Q: The target is a DUF3892 domain-containing protein from Bacillota: MADYYIHAVNQEKDVIKKVKTCTSYTSSGPGYSTEKTRTSVELDIDIFKKTIYTIYKNSNGNWTLGAKVITEKVDGKTYIKTEANGKKCDNLDNIEQY

The starting binder is a nanobody, numbered sequentially rather than by an antibody scheme: EVQLVESGGGLVQPGGSLRLSCAASGRTLSTYTVGWFRQAPGQEREFVALIRWGGGKTDYSDSAKGRFTISRDNAKNTVYLQMNSLKPEDTGVYFCAAYDNLLADFAYWGQGTQVTVSS

Co-folded model of the target and the binder:
Amino acid sequence: MADYYIHAVNQEKDVIKKVKTCTSYTSSGPGYSTEKTRTSVELDIDIFKKTIYTIYKNSNGNWTLGAKVITEKVDGKTYIKTEANGKKCDNLDNIEQY
Amino acid sequence: EVQLVESGGGLVQPGGSLRLSCAASGRTLSTYTVGWFRQAPGQEREFVALIRWGGGKTDYSDSAKGRFTISRDNAKNTVYLQMNSLKPEDTGVYFCAAYDNLLADFAYWGQGTQVTVSS
């Protein structure tokens, strides 16, 4: 059960600036979408303790549940990433860029 | 909706102190979660501290814990950030922002106040 889903990311170089979120989706796509800043996502996870997952369009064209979104601190900097993706930087796997 | 104006920034030596103020008009801040954020040149805006509506529970970034204190004065419709033991890495523009429950995000931002910590 997720509080919301991230379905698109605005990422410049290796830094996520903002994301698009929704509270519901079907195989046809995300429901009503809103934009949140990177900082708000960090606070949602670390302070407000919200549960957040990615969703993405698979190779069959269907939208499906991705991985849990977490924060990770590396060298004093906090990164937003999917759980267990092994990255040491901002990385929400292969969700849509915008 | 709510308009926010920051003040209290300036030039200060390392180890010094500043108190920033976030004064509101249009609406009372007592019903908002209010946060302080900062941005150094070439850096992303980062969270510093927040104070929640109601009981005033506070949260701090790791860099702010033990040095900064956020507080609220409802009579003056103002939120403060007391910054002690300032370091050069605290240099930046400090913004206050108010959280909009309907948007589920910080939606109302001030123009910012410059804090410069240099020897």
């Amino acid at each position: 059960m997720a509080d919301y889903y991230i379905h698109a990311v605005n990422q410049e170089k290796d830094v996520i600036k903002k994301v698009k979120t929704c509270t519901s989706y079907t195989s046809s796509g995300p429901g009503y979408s809103t934009e949140k800043t990177r900082t708000s996502v960090e606070l949602d996870i670390d302070i407000f303790k919200k549960t957040i997952y990615t969703i993405y369009k698979n190779s069959n064209g269907n939208w499906t549940l991705g991985a849990k979104v977490i924060t990770e601190k590396v060298d004093g900097k906090t990164y937003i990433k999917t759980e267990a993706n092994g990255k040491k930087c901002d990385n929400l796997d292969n969700i849509e860029q915008y | 909706e709510v308009q926010l104006v920051e003040s209290g920034g300036g030039l200060v030596q390392p180890g010094g102190s500043l108190r920033l103020s976030c004064a509101a008009s249009g609406r009372t801040l007592s019903t908002y979660t209010v946060g302080w954020f900062r941005q150094a040149p070439g850096q992303e805006r980062e969270f510093v501290a927040l104070i929640r509506w109601g009981g005033g529970k506070t949260d701090y970034s790791d860099s702010a814990k033990g040095r900064f204190t956020i507080s609220r004065d409802n009579a003056k419709n103002t939120v403060y950030l007391q910054m002690n033991s300032l370091k050069p890495e605290d240099t930046g523009v400090y913004f206050c922002a108010a959280y909009d429950n309907l948007l589920a995000d910080f939606a109302y931002w001030g123009q910012g106040t410059q804090v410069t910590v240099s020897s």

Where do they meet?

A: Every structure and binding effect here is computed, not measured. The site centers on a target helix carrying T39, S40, L43, I47 and F48. The binder's F37, F47 and F106 lie against L43, D59 against I47, and Y99 against F48. Its R52, A104 and D105 hydrogen-bond to the target's I47, K36 and S40, respectively.

Q: If T33S were the only difference from the starting design, our first incumbent, would binding remain the same?

A: No, it is predicted to decrease. T33, in CDR1, has no steady target contact, and the serine version cannot be placed reliably, so contacts don't explain the loss.

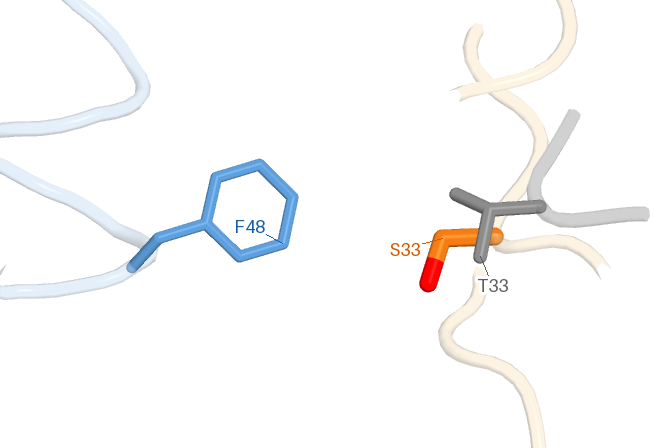
T33S near target F48, with the old side chain gray, the new one orange and target residues blue. Dashes in these pictures mark polar contacts in a single prediction; the description keeps to bonds found in a majority of the models.

Q: True or false: F106K makes the nanobody a weaker binder.

A: True, it is predicted to be weaker. F106, in CDR3, rests on target L43, and with lysine the binding position becomes uncertain. A charged side chain is probably a poor partner for that hydrophobic surface.

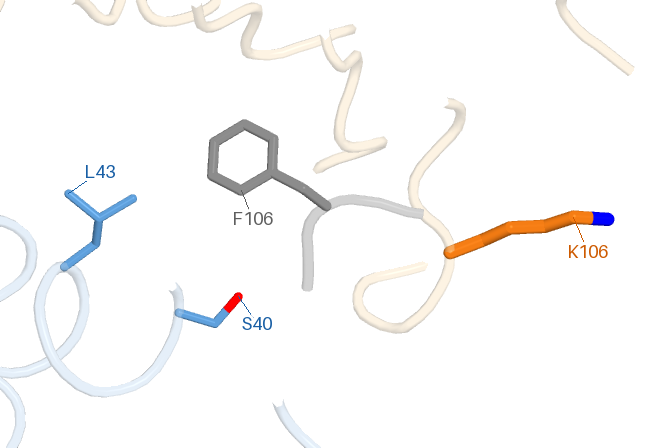
F106K laid onto the earlier pose, with target S40 and L43.

Q: D105N: keep or toss, binding-wise?

A: Toss; modeled binding worsens. D105, in CDR3, hydrogen-bonds to target S40. Asparagine could do likewise, but this candidate has no dependable pose, leaving the cause unclear.

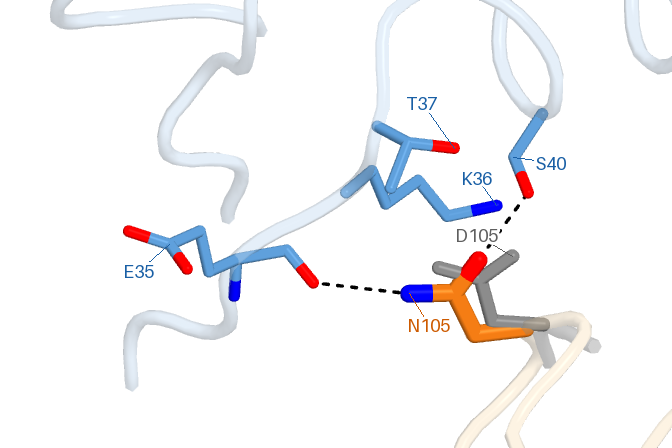
D105N with target E35, K36, T37 and S40.

Q: Should A104Q go into the affinity-maturation round?

A: Yes; it is predicted to boost binding and becomes the incumbent. Both residues bond to target K36 through their backbone in CDR3. Glutamine adds a long polar side chain, but no new contact appears to account for the gain.

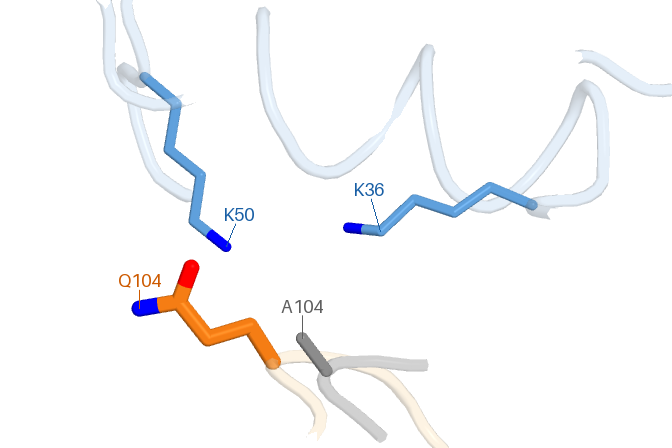
A104Q with target K36 and K50.

Q: If W53R+D105N were the only difference from the incumbent, would binding remain the same?

A: No, it is predicted to increase, and both mutations carry forward. Position 53, in CDR2, has no steady contact before or after. N105 keeps the bond to target S40 and trades packing on K36 for a bond to the E35 backbone, which an amide can donate. The binder's T33 now meets target F48, its L50 meets I47, and its Y99 bonds to D44. D105N alone fared worse in the starting design, so context seems to matter, and neither mutation can take sole credit.

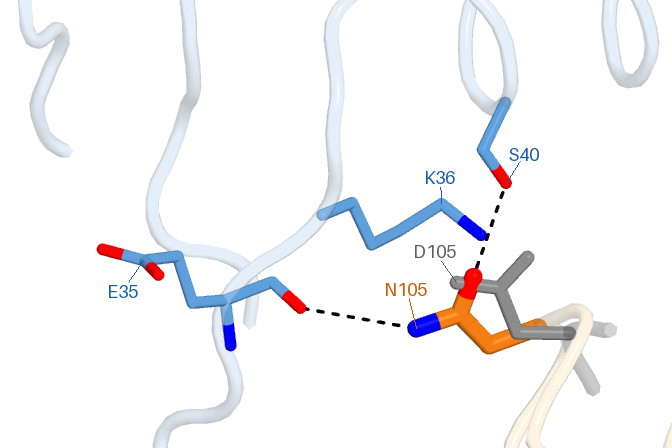
D105N with target E35, K36 and S40.

Q: True or false: D59N+Q104N weakens binding.

A: True, by prediction. Position 59, in CDR2, touches target I47 either way. In the incumbent, Q104 bonds to target K36, K50 and the D3 backbone. The shorter asparagine keeps the K36 and K50 bonds but loses D3, and leans on Y4 instead of K50. Reach may matter, though D59N could also contribute.

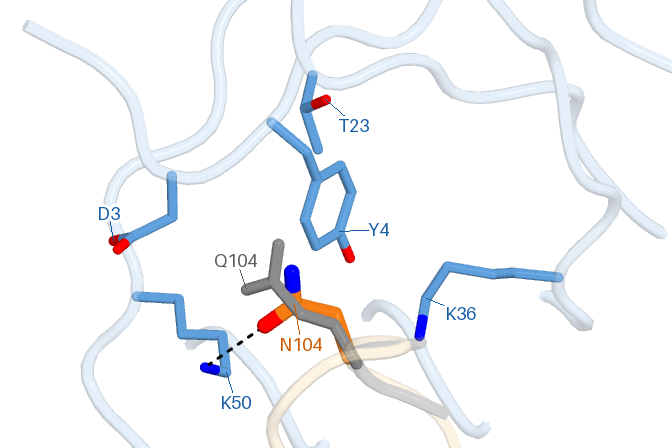
Q104N with target D3, Y4, T23, K36 and K50.

Q: L50T+Y99Q: keep or toss?

A: Toss; predicted binding worsens sharply. L50 in CDR2 covers target I47 and F48, while Y99 in CDR3 lies against F48 and bonds to D44. The candidate has no trustworthy pose. Smaller, more polar residues plausibly leave this hydrophobic patch poorly covered.

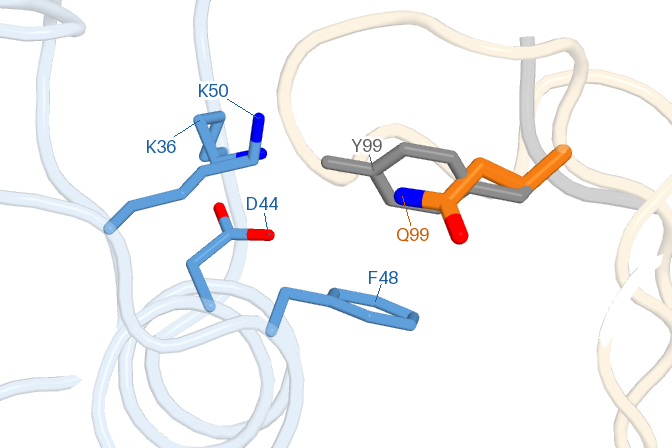
Y99Q laid onto the earlier pose, with target K36, D44, F48 and K50.

Q: Should N105V go into the maturation round?

A: No; it is expected to undermine binding badly. Valine's side chain cannot replace the hydrogen bonds to target E35 and S40, and only grazes them. The binder's Y99 gains a bond to target K50, but its T33 loses F48 and its Q104 loses D3. This position seems to need a polar group.

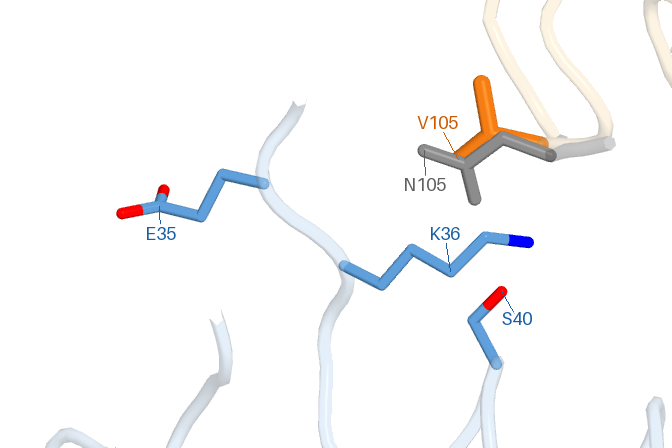
N105V with target E35, K36 and S40.

Q: With Q104P+N105L, would binding remain the same?

A: No, the prediction is a steep drop, with no reliable placement. The mutations remove the amides that bond to target D3, K50, E35 and S40. Proline also lacks a backbone NH and constrains the loop. Either change could be responsible.

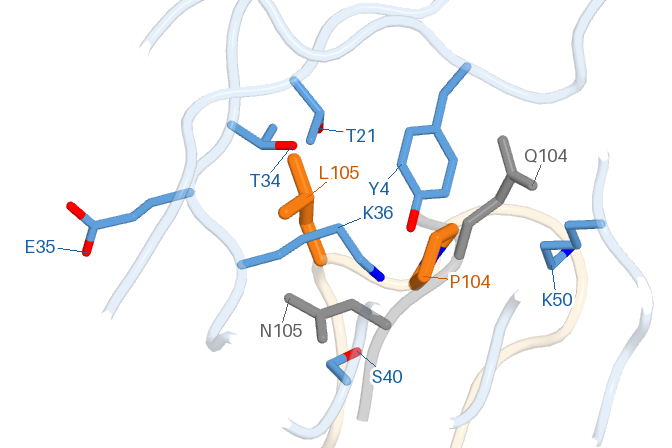
Q104P+N105L laid onto the earlier pose, with target residues including E35, K36, S40 and K50.

Q: True or false: L50T+F106L makes a weaker binder.

A: True, it is modeled as far weaker. Together, the binder's L50 and F106 cover target L43, I47 and F48. Shrinking both leaves the pose unresolved, perhaps because too little hydrophobic surface meets the helix.

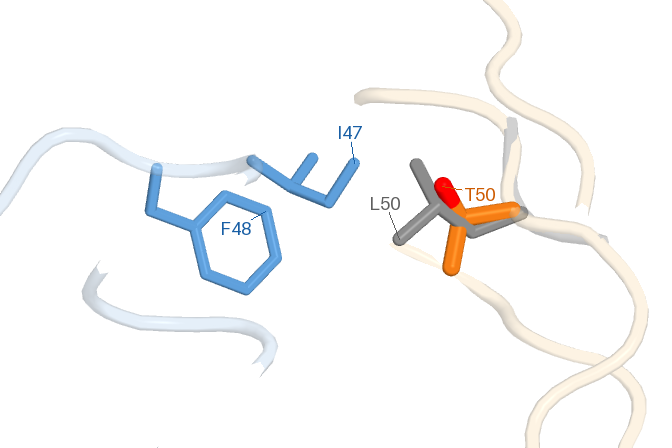
L50T laid onto the earlier pose, with target I47 and F48.

Q: T33E+Y99W: keep or toss?

A: Toss; computed binding is much worse. Both original residues touch target F48, and the candidate finds no convincing pose. Glutamate would bring charge to that ring, while tryptophan is bulkier than tyrosine and lacks the hydroxyl suited to target D44. Their effects cannot be separated.

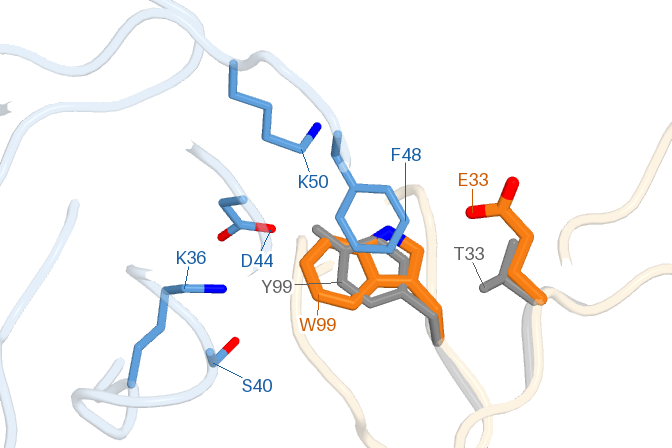
T33E+Y99W laid onto the earlier pose, with target K36, S40, D44, F48 and K50.

Q: Should Q104K go into the round?

A: No; it is predicted to hurt binding severely. Q104 bonds to target D3, K36 and K50, whereas the lysine version cannot be positioned with confidence. Repulsion from those two target lysines is a plausible cause.

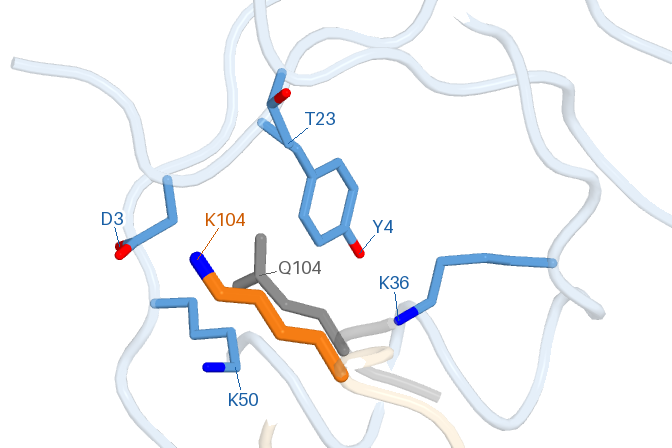
Q104K with target D3, Y4, T23, K36 and K50.

Q: If N105L were the only difference, would binding hold steady?

A: No, it is expected to fall steeply. Leucine merely brushes target T34, E35 and S40, losing asparagine's hydrogen bonds. The binder's Y99 switches its bond from target D44 to K50, its T33 loses F48, and its Q104 loses D3. As with valine, a nonpolar side chain here appears to unsettle other contacts too.

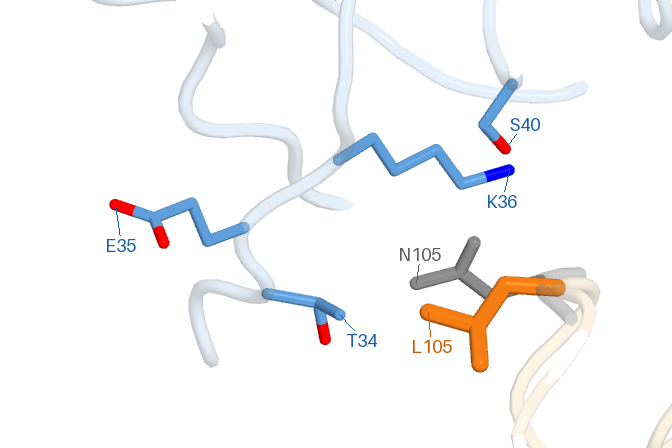
N105L with target T34, E35, K36 and S40.

Q: True or false: Y99T+N105L weakens binding.

A: True, and the predicted loss is large, with no credible pose. Threonine probably cannot span target D44 and F48 as tyrosine does. But N105L, which gives up the E35 and S40 bonds, is very damaging alone, so this says little about Y99T.

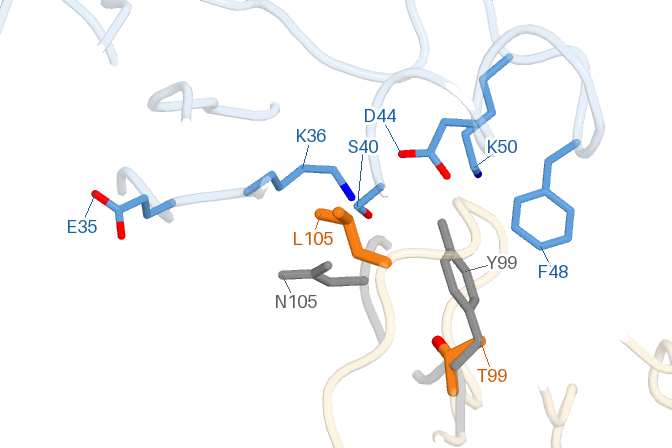
Y99T+N105L laid onto the earlier pose, with target E35, K36, S40, D44, F48 and K50.

Q: R52P+Y99W: keep or toss?

A: Toss; modeled binding deteriorates greatly and the pose is uncertain. R52, in CDR2, bonds to the backbone of target I47, which proline cannot do. Tryptophan again replaces the tyrosine fitted against target D44 and F48. Either or both may be at fault.

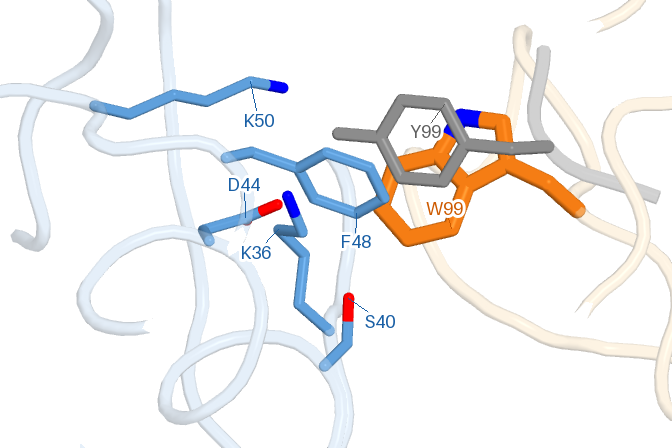
Y99W with target K36, S40, D44, F48 and K50.

Q: Should N101R go into the round?

A: Yes; it is predicted to strengthen binding and becomes the incumbent. Neither residue at this CDR3 position touches the target steadily, so contacts don't explain the gain. An effect on loop shape or overall charge is possible.

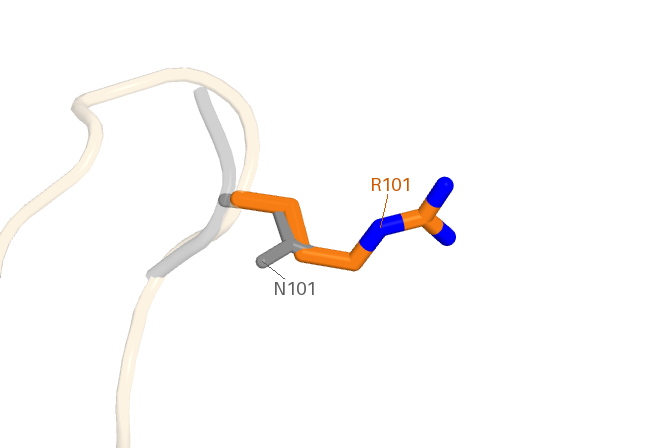
N101R, with no target residue close enough to be drawn.

Q: Would Y99F+F106V leave binding unchanged?

A: No, the predicted decrease is large. The pose shifts: F99 lies on target L43 and I47, having lost D44 and F48, and V106 moves from L43 and F48 to I47. The binder's T33, L50 and R52 also lose their hold on F48 or I47. The tyrosine hydroxyl, the ring at 106, or both may keep the binder aligned.

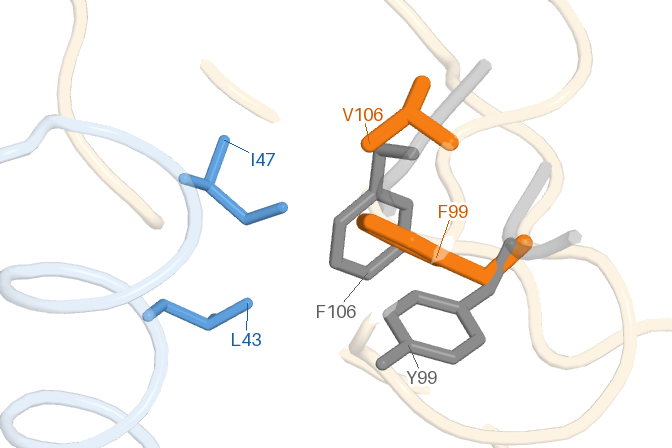
Y99F+F106V with target L43 and I47, the old binder laid onto the new pose.

Q: True or false: Q104I makes a weaker binder.

A: True, predicted binding weakens. Isoleucine retains the packing against target Y4 and K50 and the backbone bond to K36, but loses the hydrogen bonds to D3 and K50. Glutamine's amide apparently adds something that bulk alone does not.

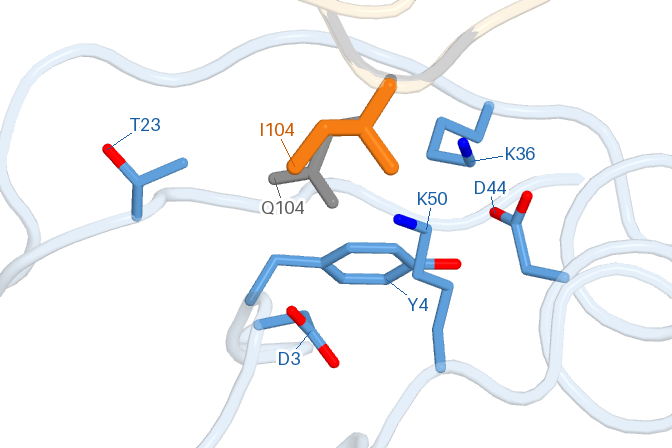
Q104I with target D3, Y4, T23, K36, D44 and K50.

Q: F106L: keep or toss?

A: Toss; expected binding is far worse. Leucine still meets target L43 and adds contact with T39 and a backbone bond to S40, but it loses F48, and the binder's Q104 loses D3. Hydrophobicity alone seems insufficient: phenylalanine's ring bridges L43 and F48.

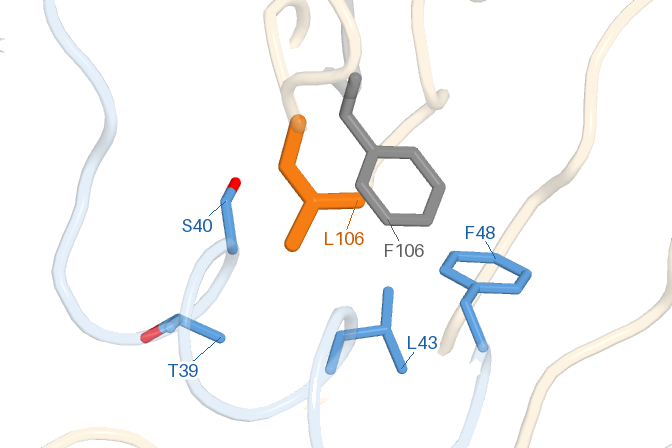
F106L with target T39, S40, L43 and F48.

Q: Which design comes out best?

A: The one carrying W53R+N101R+A104Q+D105N. It is predicted to bind far better than the start, with moderate confidence in its interface. Its sequence is: EVQLVESGGGLVQPGGSLRLSCAASGRTLSTYTVGWFRQAPGQEREFVALIRRGGGKTDYSDSAKGRFTISRDNAKNTVYLQMNSLKPEDTGVYFCAAYDRLLQNFAYWGQGTQVTVSS

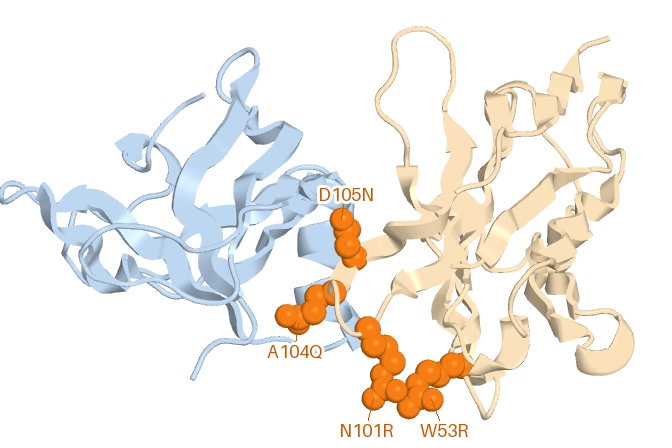
The final complex, target pale blue and binder pale orange, with side chains that differ from the start as orange spheres.

Q: What does this target want from a binder?

A: The predictions favor covering the target's L43, I47 and F48 with the binder's aromatic F106 and Y99, supported by T33, L50 and framework F37 and F47. Y99 also bonds to target D44, and R52 to the I47 backbone. Positions 50, 52 and 99 change only in paired mutations, so their individual needs are less certain. At the edges, the binder's E44 forms salt bridges with target K17 and R38, and its D62 with K73, though neither is tested.

Beside the hydrophobic patch, the predictions favor neutral amides: glutamine at 104 to reach target D3 and K50, and asparagine at 105 for S40, the latter in the company of Q104 and R53. Arginine at 101 is favored without a direct contact. They argue against lysine at 104 or 106, nonpolar replacements for either amide, serine at 33, and giving up the ring at 106.